Student: Which surface of the target does the binder cover?

Tutor: The target is profilin-1 from Caenorhabditis elegans, and the surface of interest spans the helices near the two ends of its chain, plus neighbouring loops. Every structure and binding verdict here comes from computation, not experiment.

Student: The target sequence is: MSGWNAYIDTMTAAAPSIKRCAIVGAADGSVWARTEADNVFKASEEELKTFVALFNDVTQVPAKGADIEGVHYVVPRTEESLIFGKKENTGFFAVKTKSAVLIAVYEGPNEVAAQVRKAVESMQTYLNNAGY

The starting nanobody, numbered sequentially along its chain, is: QVQLQESGGGLVQPGGSLRLSCAASGFTFSTYDMYWVRQAPEKGLEWVSTISYSGSNTYYKDSVKGRFTVSRDNAKNTLYLQMNSLKPEDAAQYYCAKDYSPLTGSFGEFDYRGQGTQVTVSS

Predicted complex (target, then binder):
């Protein structure tokens, strides 16, 4: 099995408008892998723990929004295992797998957001099928 | 109606160069990330390169890094692939695509790609 960093590389190649992304543990928000170097995904341990807990009841998230990397996003909608956050020309998609939460922060128009969602959901399906 | 038309393929010797073009119409080209894929005889589709909507981010399959350069001209609705130091294993039908996933190796629901352009590498 390649390291978790290979999954980060695959997501960014699939949706090149992803600026930063991470794979974190669904139970506690611990970082399994993230974009590094000039595009370091910077979220505190406390912030990630709070963030992954949003998946315990996604129906409450639109009312309060979500914070990641110290940025507050409006959450226009959620699905059982997906949270979409938006702020100006940036946004994020986060999806939950059996064991993990994938977070992708992107910049670009709505067409790009759709491509980012597709990439993140494809990885979600792949990890679920692999047992994660 | 989405249309993609690839051109610029041909026959070259190993070590040669080709520049592929993909003319796009029927959609707002400048707001979509774009992909190059290829298919050799007896092989499935193989992802080659990805470029972001603005052209600021590019990604390549390991075997072509340093030899291929993807670019785009949003004013002309055209995607390019500069292929240098071509090898026999690069011979394939090359497609540009609006909706492709390197993770799954498949196109989206509508399979927006052109008819392709053939690259042949032989001495």
């Amino acid at each position: 099995m390649s390291g978790w960093n290979a999954y980060i590389d695959t997501m960014t190649a699939a949706a090149p408008s992803i600026k930063r992304c991470a794979i974190v543990g669904a139970a506690d928000g611990s970082v399994w892998a993230r974009t590094e170097a000039d595009n370091v995904f910077k979220a505190s341990e406390e912030e990630l723990k709070t963030f992954v807990a949003l998946f315990n009841d996604v129906t409450q998230v639109p009312a309060k929004g979500a914070d990641i990397e110290g940025v507050h996003y409006v959450v226009p909608r959620t699905e059982e295992s997906l949270i979409f956050g938006k702020k100006e020309n940036t946004g994020f998609f986060a999806v939950k797998t059996k064991s993990a939460v994938l977070i992708a922060v992107y910049e670009g128009p709505n067409e790009v957001a759709a491509q980012v969602r597709k990439a993140v959901e494809s990885m979600q399906t792949y990890l679920n099928n692999a047992g994660y | 109606q989405v249309q993609l038309q690839e051109s610029g393929g041909g026959l070259v010797q190993p070590g040669g160069s080709l520049r592929l073009s993909c003319a796009a119409s029927g959609f707002t080209f400048s707001t979509y990330d774009m992909y190059w894929v290829r298919q050799a005889p007896e092989k499935g589709l193989e992802w080659v390169s990805t470029i972001s909507y603005s052209g600021s981010n590019t990604y390549y399959k390991d075997s072509v890094k340093g030899r291929f350069t993807v670019s785009r001209d949003n004013a002309k609705n055209t995607l390019y692939l500069q292929m240098n130091s071509l090898k026999p294993e690069d011979a394939a039908q090359y497609y540009c695509a609006k909706d492709y996933s390197p993770l799954t190796g498949s196109f989206g629901e509508f399979d927006y790609r052109g008819q392709g352009t053939q690259v042949t590498v032989s001495s």

What does Y59W+S101D+P102I do to this binder?

Tutor: Predicted binding is reduced. Position 59 is in CDR2 and the others are in CDR3, but neither the start nor this variant has a reliable pose, so contacts cannot explain it. The start remains our reference, the best design so far.

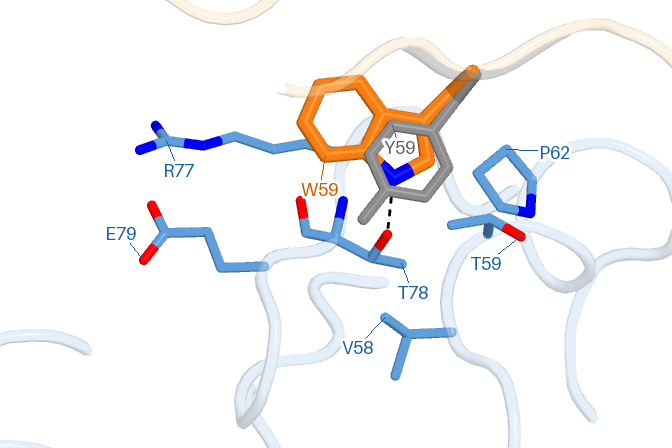
Y59W near target T59, P62 and R77, with the old binder laid onto the new pose, the old side chain gray, the new one orange and target residues blue. These views use one predicted model apiece and draw its polar contacts as dashes; the text follows the consensus of the predictions, so the two can differ.

Student: And S101D+P102I+S106P, all in CDR3?

Tutor: This is a poorer predicted binder than the reference. Its placement is also too uncertain to interpret.

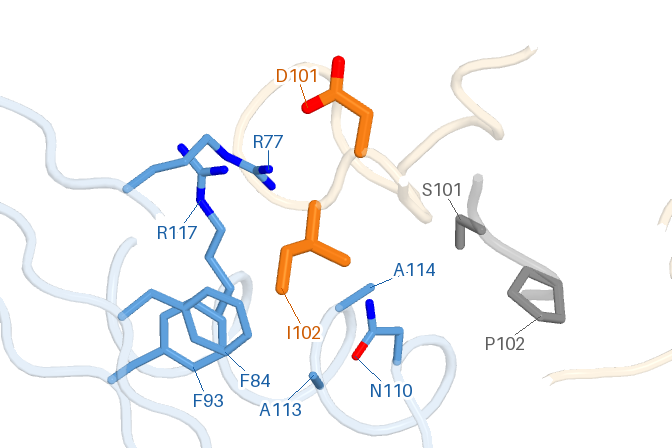
S101D and P102I near target R77, F84 and F93, with the old binder laid onto the new pose.

Student: What about D99A+S101D+P102I, in the same loop?

Tutor: By the model, it is less likely to bind. Again, no trustworthy pose shows why.

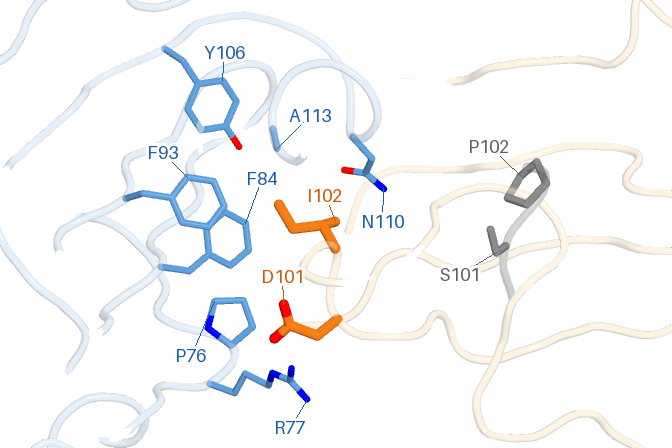
S101D and P102I near target P76, R77 and F84, with the old binder superimposed on the new pose.

Student: And D99W alone?

Tutor: Predicted binding is improved, and this becomes the reference. The binder now has a credible pose, with W99 lying against target Q115, K118 and A119. The broad indole ring probably suits the alanine and the hydrocarbon stretches of glutamine and lysine.

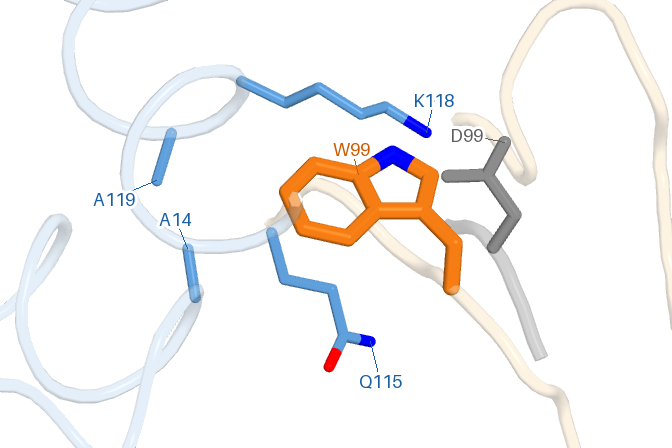
D99W beside target Q115, K118 and A119.

Student: What happens with W99D+S101Q+P102I?

Tutor: Predicted binding is essentially unchanged, so the reference stays. Binder D99 trades the ring's packing for a salt bridge to target K118, which Q101 now grazes. Position 102 shifts from target A14 to T10, S122 and M123. Binder Y100 gains packing and hydrogen bonds, while its neighbour L103 loses target T10, M123 and Y126. Gains and losses may cancel.

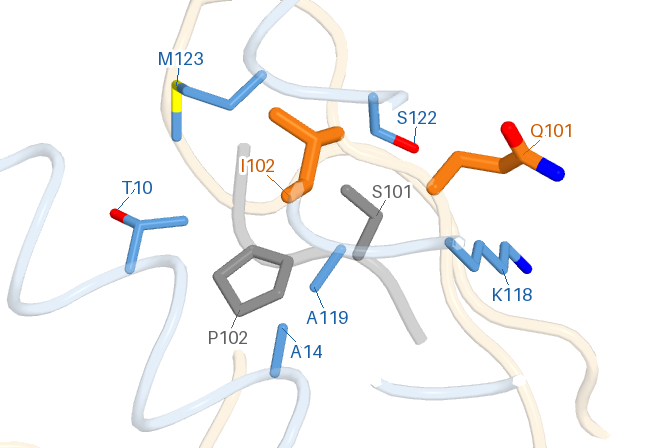
S101Q and P102I near target T10, K118, S122 and M123, with the old binder laid onto the new pose.

Student: And P102I by itself?

Tutor: It gives a far better predicted binder and joins W99 in the reference. Proline touches only target A14, whereas isoleucine reaches T10, A13 and A14. Its branched hydrophobic side chain plausibly covers these small helical residues better, though freeing the backbone from proline could also contribute.

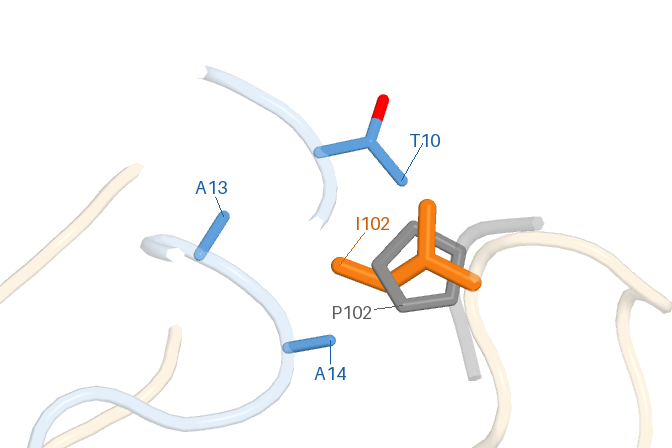
P102I beside target T10, A13 and A14.

Student: How does W99D+S101D+E109W, within CDR3, fare?

Tutor: Predicted binding is greatly reduced. Binder D99 contacts target K118 and forms a salt bridge with it, but gives up Q115 and A119. Binder D101 hydrogen bonds to target S122, and W109 only brushes K118. The binder's I102 also loses target T10, and its L103 loses Y126. The new polar contacts seem not to repay the lost packing.

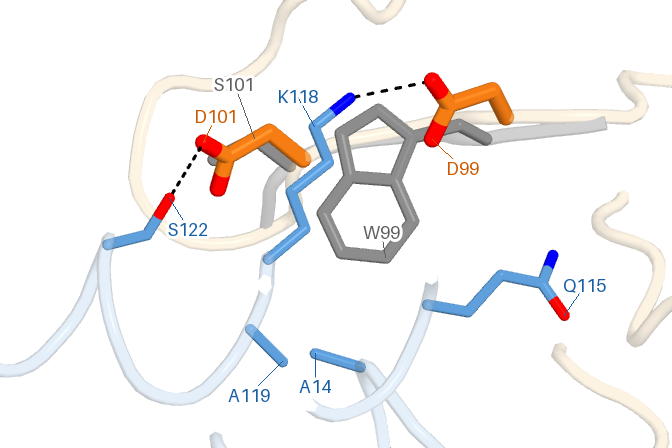
W99D and S101D beside target Q115, K118, A119 and S122.

Student: What of W99D+S101D+Y112V?

Tutor: The model makes it much less likely to bind. The same salt bridge and hydrogen bond appear, and the tryptophan's packing disappears. Binder position 112, in CDR3, makes no lasting target contact with either side chain.

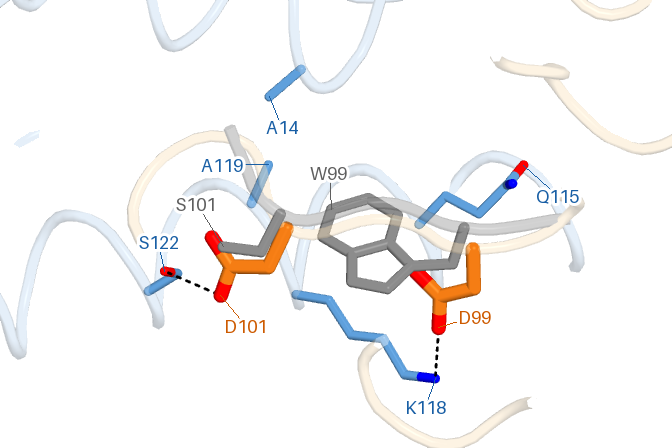
W99D and S101D with target A14, Q115, K118 and S122.

Student: And W99D+S101D+T104P?

Tutor: That is a far poorer predicted binder, with no dependable pose. Binder T104 has no steady target contact in the reference. Proline might distort CDR3, but its effect cannot be separated from the other mutations.

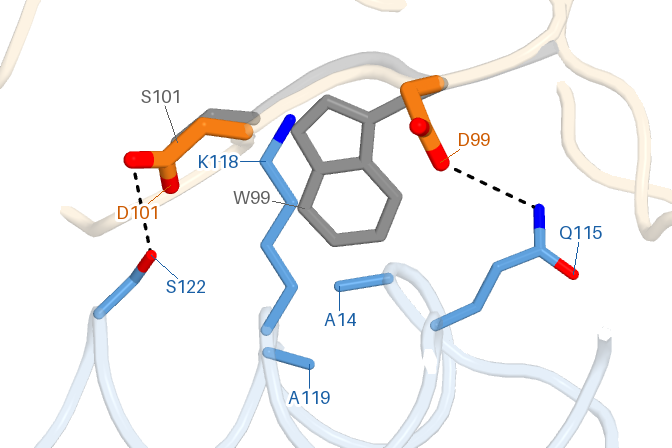
W99D and S101D with target Q115, K118, A119 and S122.

Student: What about W99D+S101D+Y112H?

Tutor: Predicted binding is sharply reduced. The binder's new aspartates pair with target K118 and S122, while its H112 stays off the interface. Besides the tryptophan's packing, it loses the contacts of Y32 with target Q115 and of I102 with target T10.

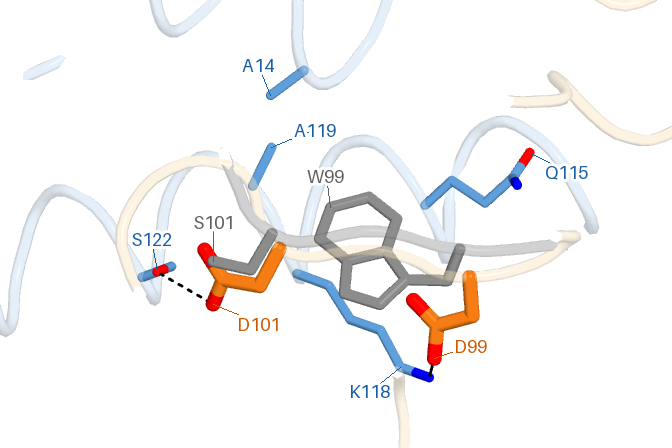
W99D and S101D near target A14, K118, A119 and S122.

Student: And W99D+S101D+L103Y?

Tutor: It is far less likely to bind, by the model. In CDR3, L103 rests against target T10, S122, M123 and Y126, and tyrosine keeps all but Y126. The other contact changes match the previous variant, so tyrosine cannot take the blame alone. These five variants all share W99D+S101D, which casts suspicion on that pair.

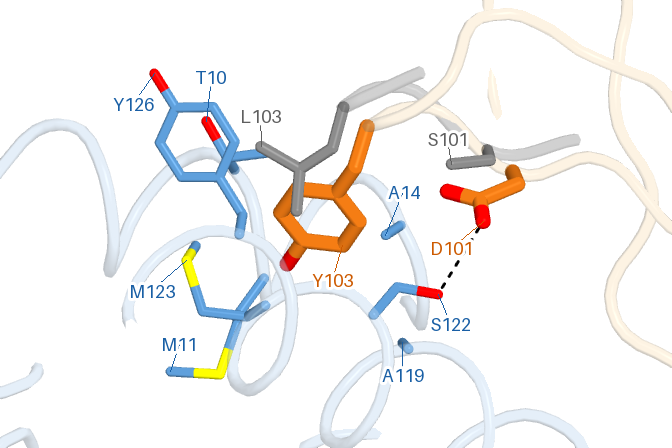
L103Y and S101D beside target T10, S122, M123 and Y126.

Student: What does S54T+S101D+G108A+Y112S do?

Tutor: This is a better predicted binder, and all four mutations enter the reference. Where binder S101 only skims target S122, D101 hydrogen bonds to it, carboxylate being a good partner for a hydroxyl. Binder positions 54 in CDR2 and 108 and 112 in CDR3 make no steady contact before or after, and D33 stops packing against target Q115.

The hydrogen bond may explain the gain, but no mutation is isolated. Since D101 is tolerated alongside W99, losing tryptophan is the likelier cause of those five setbacks.

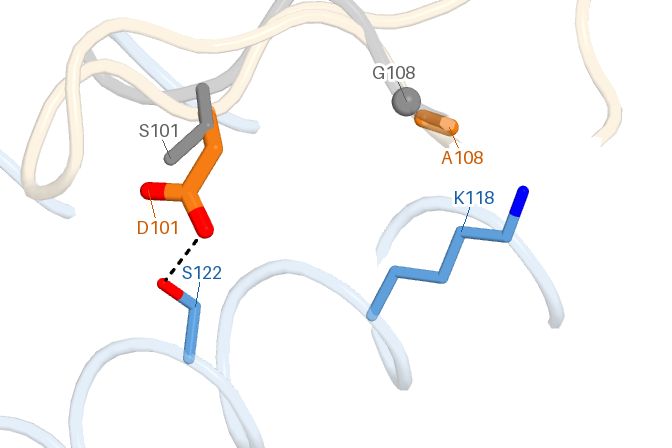
S101D and G108A with target K118 and S122.

Student: And I102S?

Tutor: Predicted binding is greatly reduced. Isoleucine covers target A13 and A14 in this reference, whereas serine scarcely reaches T10. Binder L103 also loses target T10. A small polar side chain apparently cannot cover this nonpolar patch.

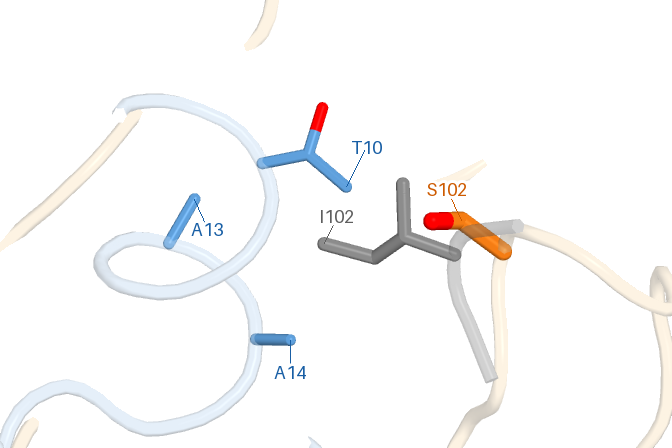
I102S beside target T10, A13 and A14.

Student: What about D101P+A108G?

Tutor: The result is a much poorer predicted binder. Binder P101 loses the hydrogen bond to target S122, Y32 leaves target Q115, and position 108 still has no steady contact. The missing bond or an altered loop shape could be responsible, and either mutation may contribute.

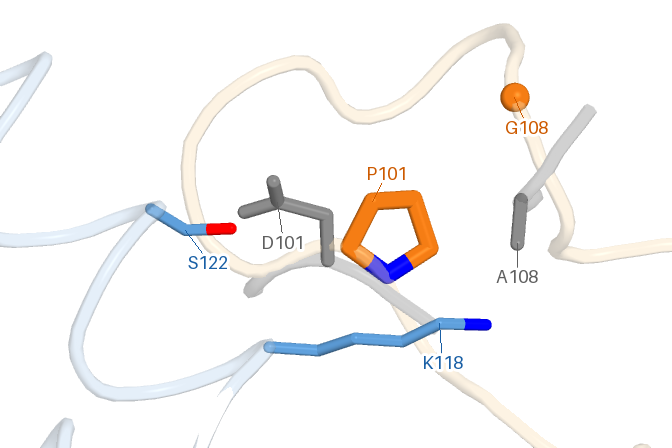
D101P and A108G with target K118 and S122.

Student: Which design comes out best overall?

Tutor: The one carrying S54T+D99W+S101D+P102I+G108A+Y112S, a far better predicted binder than the start, with a confidently modelled interface. Its sequence is: QVQLQESGGGLVQPGGSLRLSCAASGFTFSTYDMYWVRQAPEKGLEWVSTISYTGSNTYYKDSVKGRFTVSRDNAKNTLYLQMNSLKPEDAAQYYCAKWYDILTGSFAEFDSRGQGTQVTVSS

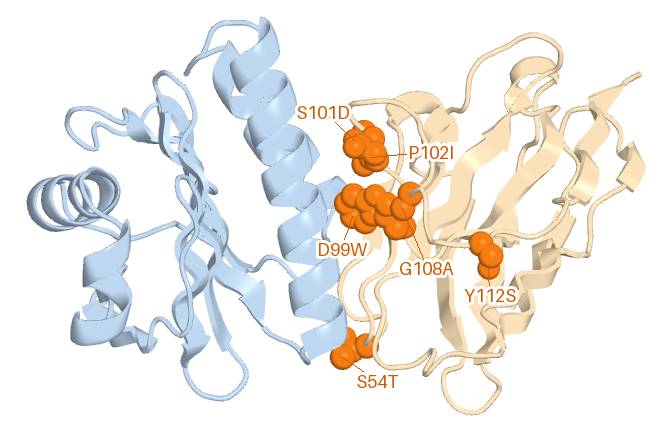
The final complex, with the target pale blue, the binder pale orange and side chains that differ from the start as orange spheres.

Student: So what does this target want from a binder?

Tutor: The predictions favor hydrophobic CDR3 packing across both helices. Best supported are a large aromatic at binder position 99, against target Q115, K118 and A119, and a branched hydrophobe at 102, over target A13 and A14. Less directly, they favor leucine at 103, reaching target M123 and Y126, and a hydrogen bond acceptor at 101 for target S122.

Around that core, binder Y32 meets target E111 and Q115, binder Y53 covers target P109 and V112, and binder W47 and Y59 lie against target A13, though none is varied alone.

The predictions argue against trading the ring at 99 for a salt bridge or putting a small polar residue at 102. They also suggest caution with new CDR3 prolines, although those appear only alongside other mutations.